# Nanobody variants against ribosomal protein bS6

Target, small ribosomal subunit protein bS6 from a Chloroflexota bacterium: MRDYELVLLVSPQVADEDVPGVMAKVTEYVADRGGEVGKVNPWGRRRLAYHIDDFEEATYVQANFKLDPEHTKQLVANLEISEDVIRHLLVKIDS

Starting nanobody, numbered sequentially along the chain: QVQLVESGGGLVQAGGSLRLSCAASGRTDLIDAMAWFRQAPGKEREFVAAVLDEDVTLYADSVKGRFTISRDNAKNTVFLQMNSLKPEDTAVYYCAANLGGSGTFDTDEDGYWGQGTQVTVSS

Predicted complex (target, then binder):
């Protein structure tokens, strides 16, 4: 198990009420793999300094979790195919 | 392939400041995210700060409020402004880059790393 921090940039086309569901897919994946979900912090809708895929803003959600490193590649693959997530930043905090 | 070169390390007294730079060269068009890690003697390499594009940043709790990561995409350079330095910040600081459109930094996975720059904070 290692500690991770994840920031999601959720498409502005996702309604604010649906944004928690986008992060919930991640936290459910983590729990299903025997991990531990920590804090989930909505950071709200923010303007982007640079446009991503022609979007001028995104909704930011941050989460901490513990996960076995063997499961991170599939998590990242899931994020990369999601139409709701325009960018992510996943960092291993703890070695 | 990408090459990363760190600079700006040195000896500084506690409470002082340093600014680290990391210049990327090669296939810099593929860089998605850049980060700083550090390694003290006898310890594992630990995360310090990361930036995705220019506005999405993450910091280790031990450096929040003291360190600022920034990125100049035009020059493919990432910076680490380190203020209020403490002796426990003494380490070799490594620049890292991730390619391929994902902002993932995991010390257990392959990535691009610089040679490191020594930061020593004396009391």
């Amino acid at each position: 198990m290692r500690d991770y921090e994840l920031v999601l940039l959720v498409s502005p086309q996702v309604a604010d009420e649906d944004v928690p569901g986008v992060m919930a897919k991640v936290t459910e994946y983590v729990a299903d793999r025997g991990g531990e979900v920590g804090k989930v912090n909505p950071w709200g809708r923010r303007r982007l300094a640079y446009h991503i895929d022609d979007f001028e803003e995104a909704t930011y959600v941050q989460a901490n979790f513990k996960l076995d490193p063997e499961h991170t590649k599939q998590l990242v693959a899931n994020l990369e195919i999601s139409e709701d997530v325009i960018r992510h930043l996943l960092v291993k905090i703890d070695s | 392939q990408v090459q990363l070169v760190e600079s700006g390390g040195g000896l500084v007294q506690a409470g002082g400041s340093l600014r680290l730079s990391c210049a990327a060269s090669g296939r810099t068009d593929l860089i998605d995210a850049m980060a700083w890690f550090r390694q003290a003697p006898g310890k594992e390499r630990e995360f310090v700060a990361a930036v995705l594009d220019e506005d999405v940043t993450l910091y280790a709790d031990s450096v929040k409020g003291r360190f600022t990561i920034s990125r100049d995409n035009a020059k493919n350079t990432v910076f680490l402004q380190m203020n209020s330095l403490k002796p426990e910040d003494t380490a070799v600081y490594y620049c890292a880059a991730n390619l391929g459109g994902s902002g993932t930094f995991d010390t257990d996975e392959d990535g691009y790393w610089g040679q490191g720059t020594q930061v020593t904070v004396s009391s």

All structures and effects on binding reported here were computed, not measured.

## 1. Position 32

D32→G in CDR1 left predicted affinity essentially unchanged, and the starting design remained the current lead. The salt bridge to target R87 disappeared while binder S102 gained contact with target H88, suggesting that the bridge was dispensable here.

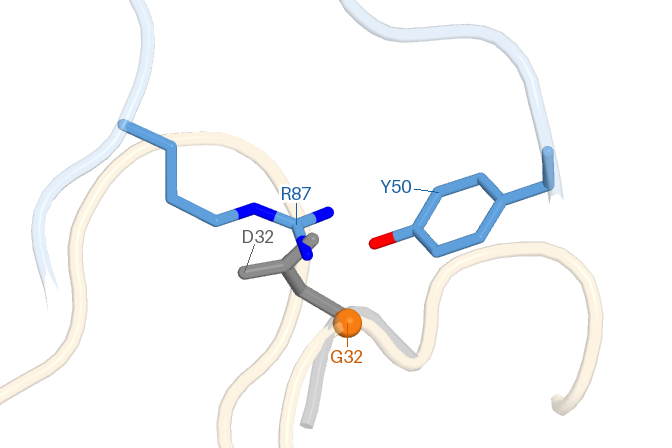
D32→G near target Y50 and R87, with the old binder overlaid on the new pose (old side chain gray, new orange, target blue). The close-ups each come from a single predicted structure, whose polar contacts are dashed; the text counts only contacts that most of the models share.

## 2. Positions 52 and 106

Predicted binding was weaker with L52→S/D106→E, and the pair was dropped. L52 in CDR2 had rested against target R87 and L89, and D106 in CDR3 had formed a salt bridge with target K92. The variant could not be placed reliably, leaving the responsible swap unknown.

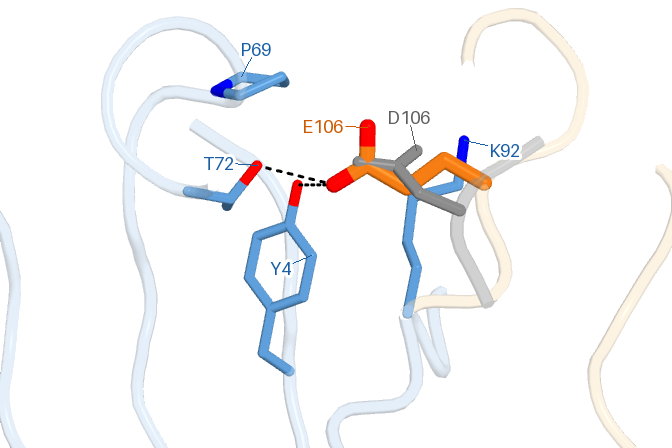
D106→E with target Y4, P69, T72 and K92.

## 3. Position 58

L58→V in CDR2 was computed to be about neutral and was not adopted. Leucine touched target E5, V7 and L89. The shorter valine kept E5 and L89, apparently enough nonpolar contact with these strand residues.

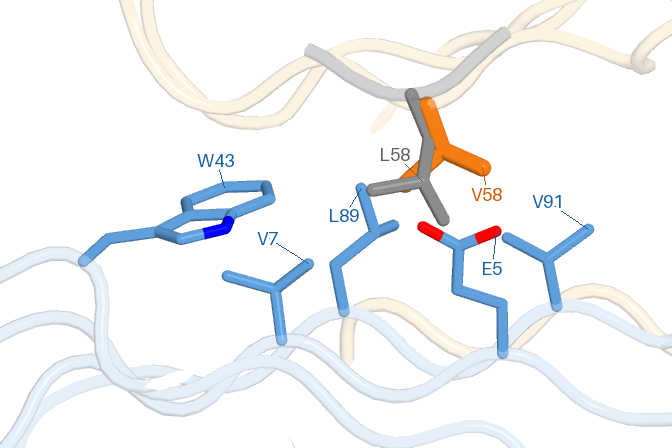
L58→V with target E5, V7 and L89.

## 4. Positions 54 and 106

E54→D/D106→I lowered predicted affinity and was discarded. E54 in CDR2 had no stable partner, whereas isoleucine at 106 could not preserve the salt bridge to target K92. That loss may have mattered, but the pose was uncertain and neither swap was isolated.

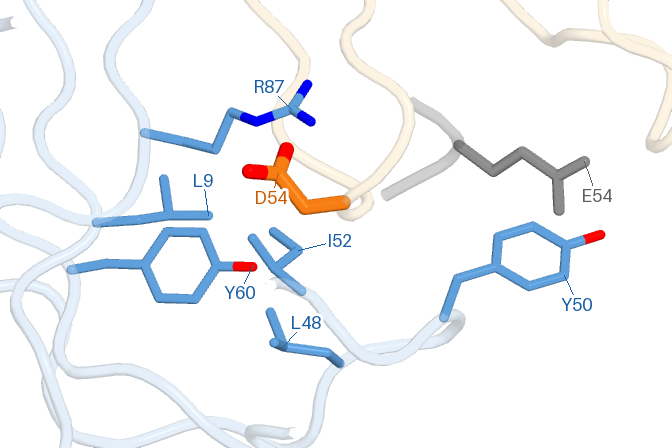
E54→D, overlaid on the earlier pose, near target L48, Y50 and Y60.

## 5. Position 29

With D29→Y in CDR1, the modelled interface improved, and this variant became the current lead. Neither side chain made steady contact with the target, so the effect was presumably indirect. Elsewhere, binder E54 met target A49, binder S102 hydrogen-bonded to target H88, and binder D106 settled against target Y4.

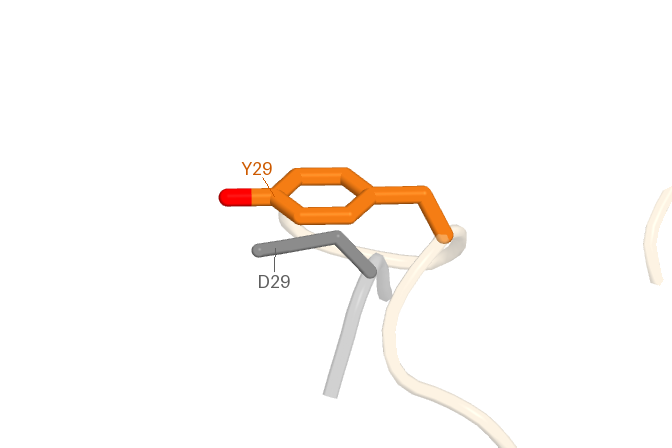
D29→Y, with no target residue close enough to draw.

## 6. Positions 57 and 105

T57→A/F105→S made predicted binding much weaker and was rejected. T57 in CDR2 had only grazed target W43. F105 in CDR3 had lain against target L89 while its backbone paired with target L90 and K92. Losing the ring was the likelier cause, although the swaps came together and no dependable pose emerged.

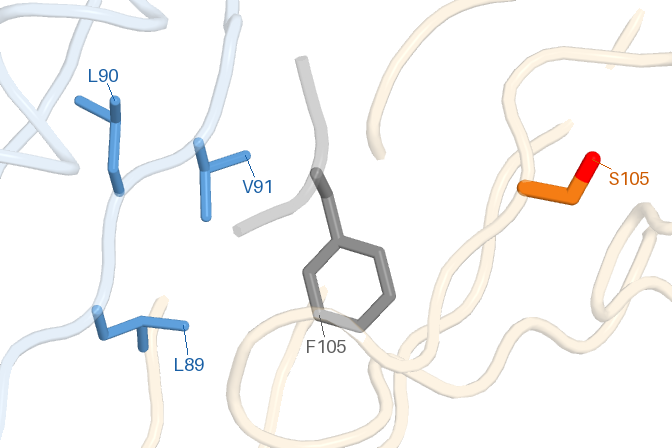
F105→S, overlaid on the earlier pose, with target L89, L90 and V91.

## 7. Positions 101 and 104

The CDR3 pair G101→E/T104→D was computed to be unfavorable and was not kept. Position 101 remained marginal to target R87. Position 104 exchanged its hydrogen bond to target H88 and contact with L90 for contact with helix residue V76. Binder F105 also lost its backbone bond to target K92, suggesting disturbed strand pairing.

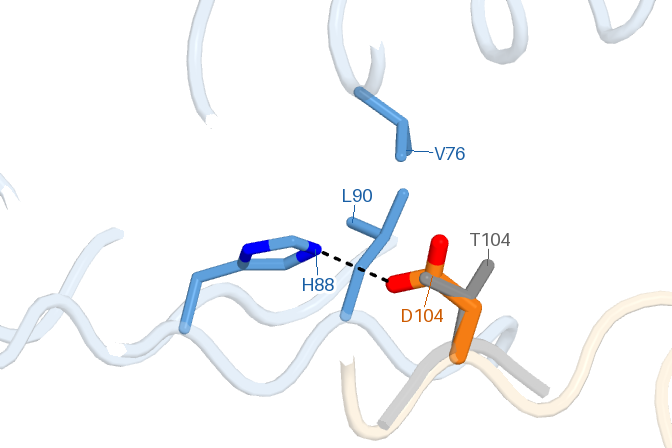
T104→D with target V76, H88 and L90.

## 8. Position 54

Predicted affinity was higher with E54→P, which joined the current lead. Glutamate had touched only target A49, whereas proline nestled against target loop residues L48, A49, Y50 and I52. Binder D53 gained a backbone hydrogen bond to target R87, and binder D55 bonded to target Y60. The rigid, nonpolar ring probably both fitted the loop and steadied CDR2.

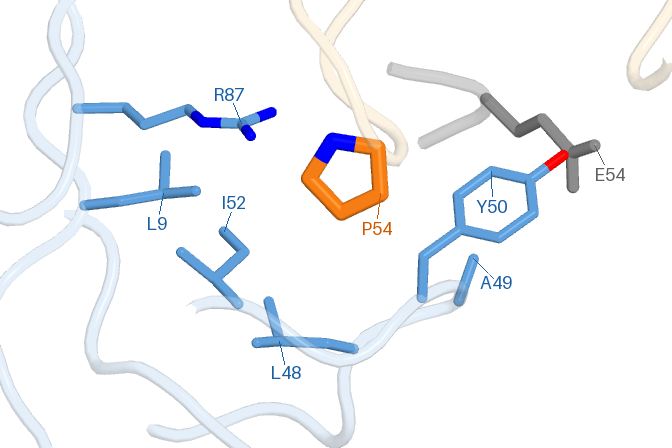
E54→P, with the old binder overlaid on the new pose, beside target L48, A49, Y50 and I52.

## 9. Position 58

The modelled interface deteriorated sharply with L58→N, so leucine stayed. No trustworthy pose was obtained, but a polar amide was plausibly a poor substitute beside target V7 and L89.

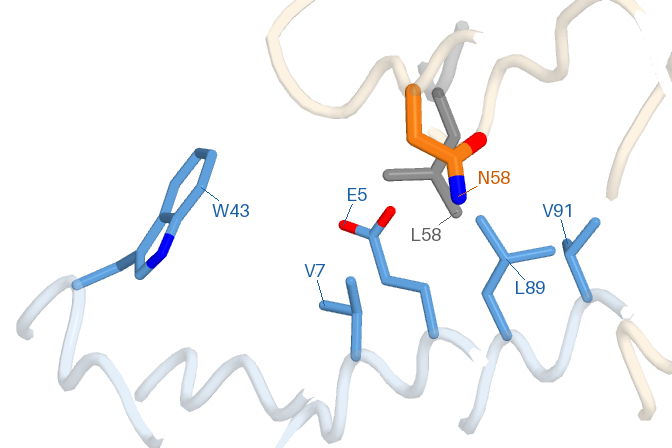
L58→N with target E5, V7 and L89.

## 10. Positions 101 and 104

G101→S/T104→E gave much lower predicted affinity and was set aside. S101 gained a hydrogen bond to target E80. E104 bonded to target T72 and formed a salt bridge with K73, but gave up threonine's contacts with H88 and V76. Binder D55 also left target Y60. As in variant 7, an acid at 104 coincided with losing the H88 bond, although position 101 changed both times.

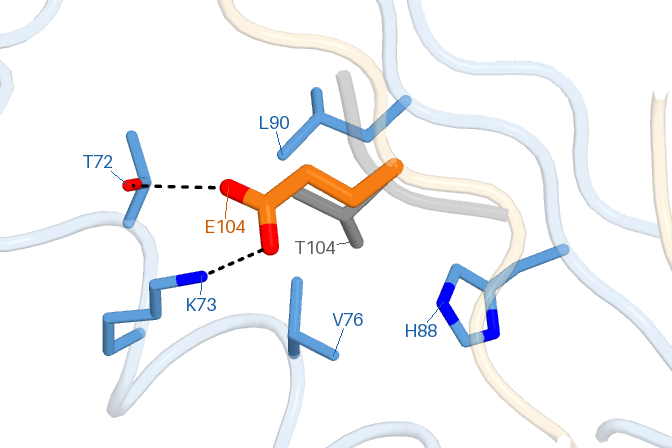
T104→E with target T72, K73, V76 and H88.

## 11. Position 58

L58→K was computed to be strongly unfavorable and was discarded. Although lysine might have paired with target E5, the variant had no well-defined pose. Placing a charge against target V7 and L89 was probably costly.

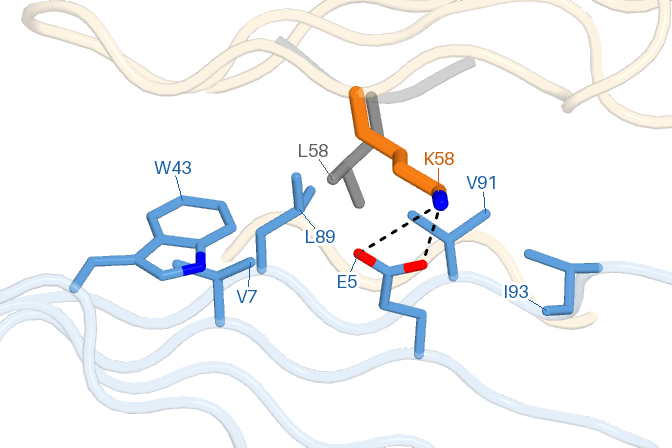
L58→K with target E5, V7 and L89.

## 12. Positions 56 and 58

Predicted binding was far weaker for V56→F/L58→M in CDR2, and the current lead stood. F56 added target W43 to valine's partners, V7 and Y60, while M58 traded target V7 for V91. Binder P54 lost target L48 and I52, and binder D53 lost its backbone bond to target R87. The bulkier pair may have displaced CDR2.

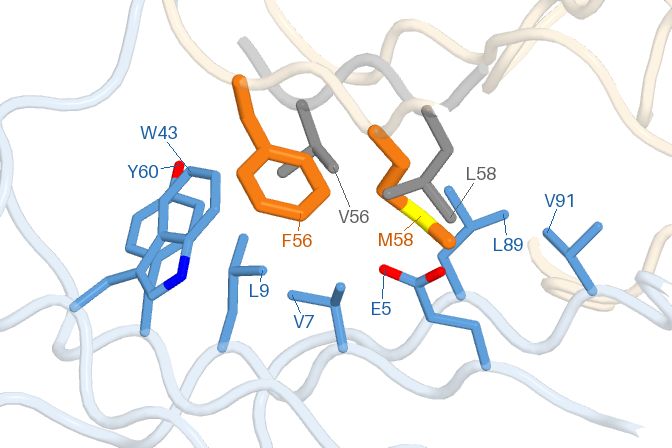
V56→F/L58→M with target V7, W43, Y60 and V91.

## 13. Positions 98 and 106

N98→S/D106→V in CDR3 improved the modelled interface, and both swaps were carried forward. Position 98 had no steady target contact in either form. D106 had hydrogen-bonded to target Y4, T72 and K92, whereas valine lay against Y4, L90 and V91. Nonpolar contact may suit this patch, but valine was not isolated, and the contacts did not explain why the similar isoleucine fared differently in variant 4, with another companion swap and an earlier lead.

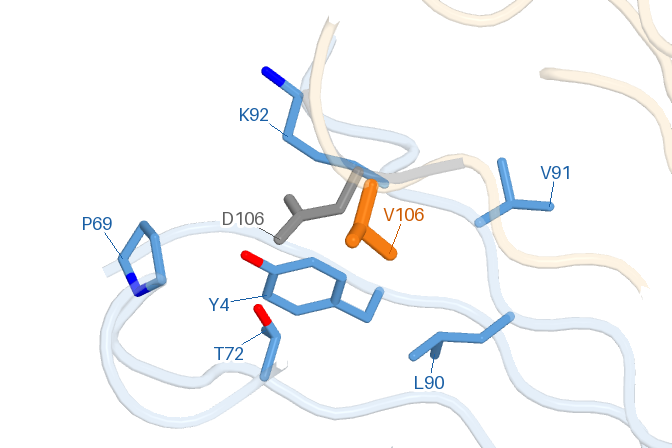
D106→V with target Y4, T72, L90 and V91.

## 14. Position 52

L52→R greatly reduced predicted affinity and was rejected. Arginine kept contact with target L89 and bonded to the H88 backbone, but brought positive charge close to R87. Binder D32 and D53 both lost their links to that target arginine, consistent with repulsion disrupting the site.

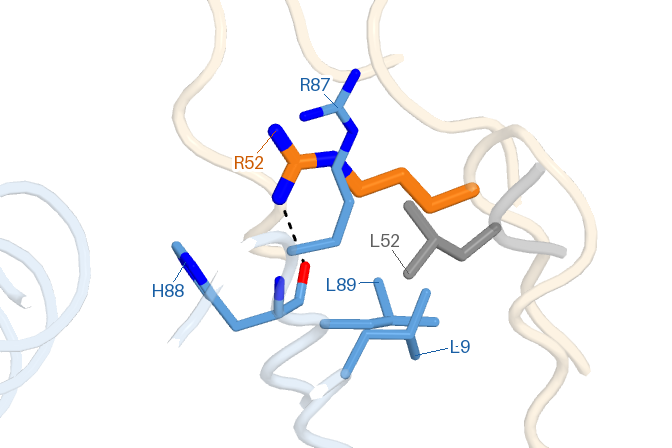
L52→R with target R87, H88 and L89.

## 15. Positions 53 and 111

Predicted binding was stronger with D53→N/G111→N, which entered the current lead. In CDR2, N53 kept aspartate's contact with target Y50 and backbone bond to R87, but not its hydrogen bond to Y50. Position 111 in CDR3 had no stable partner before or after. The contacts did not explain the gain.

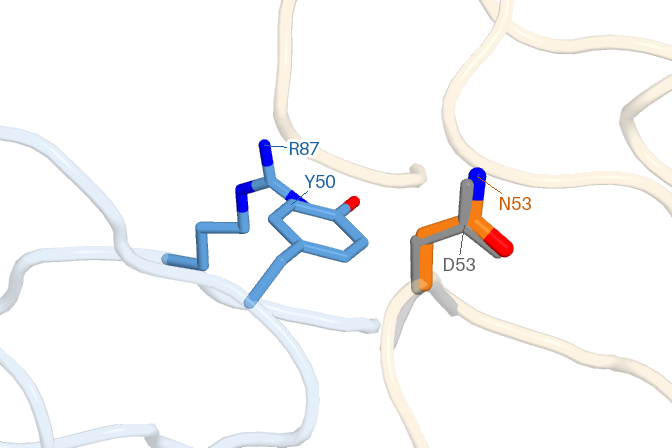
D53→N with target Y50 and R87.

## 16. Positions 58 and 105

With L58→I/F105→Y, the modelled interface deteriorated markedly, and neither swap was retained. Both positions kept their contacts, and I58 added target V91. However, binder E44, N53 and P54 lost links to target R2, R87 and L48, respectively. Altered branching or the added hydroxyl may have shifted the binder.

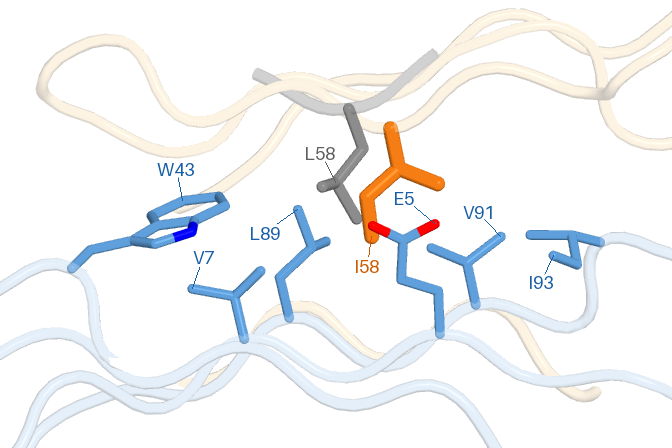
L58→I with target E5, V7, L89 and V91.

## 17. Position 54

P54→S gave far lower predicted affinity, so proline stayed. Serine hydrogen-bonded to target Y60 instead of contacting L48, A49 and Y50. Binder L52 and N53 lost their links to target R87, and binder D55 its bond to target Y60, supporting the inference that proline held CDR2 in place.

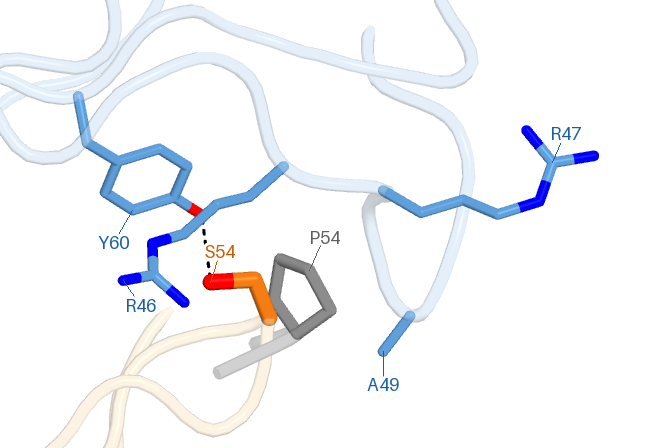
P54→S, with the old binder overlaid on the new pose, near target A49 and Y60.

## Final design and target preferences

The best design was variant 15, carrying D29→Y/D53→N/E54→P/N98→S/D106→V/G111→N. Its interface was confidently modelled, and its predicted binding was far stronger than the starting design's.

Final sequence: QVQLVESGGGLVQAGGSLRLSCAASGRTYLIDAMAWFRQAPGKEREFVAAVLNPDVTLYADSVKGRFTISRDNAKNTVFLQMNSLKPEDTAVYYCAASLGGSGTFVTDEDNYWGQGTQVTVSS

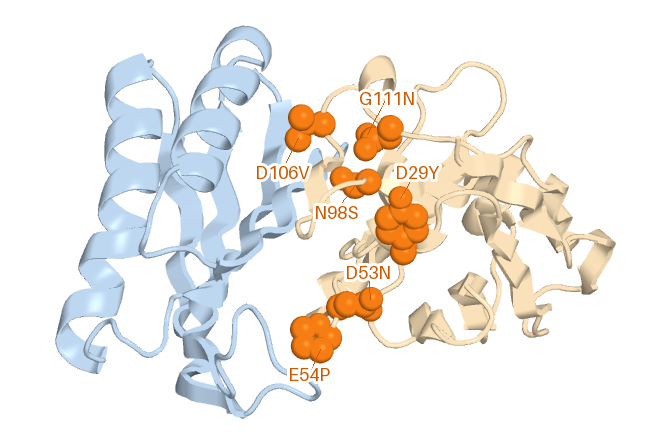
The final complex, with the target pale blue, the binder pale orange and side chains differing from the start as orange spheres.

The predictions favored a binder that paired its CDR3 backbone, through G103 and F105, with the target strand from H88 to K92. The preferred designs had small polar S102 and T104 bonding to target H88, and F105 against target L89 and V91. V106 covered target Y4 and L90, although its own contribution was unresolved.

In CDR2, the predictions favored proline at 54 against the target L48–Y50 loop, uncharged L52 beside target R87, and a compact aliphatic residue, leucine or valine, at 58 against target L89. Binder D55 and V56 met target Y60, and framework F47 covered target V91 and I93. Tyrosine at 29 appeared to help indirectly.

The computed results argued against arginine at binder position 52, serine at 54, and asparagine or lysine at 58. Paired swaps also cautioned against acids at 104, replacing F105, and added bulk at 56. New salt bridges or hydrogen bonds did not ensure higher predicted affinity when existing contacts were lost.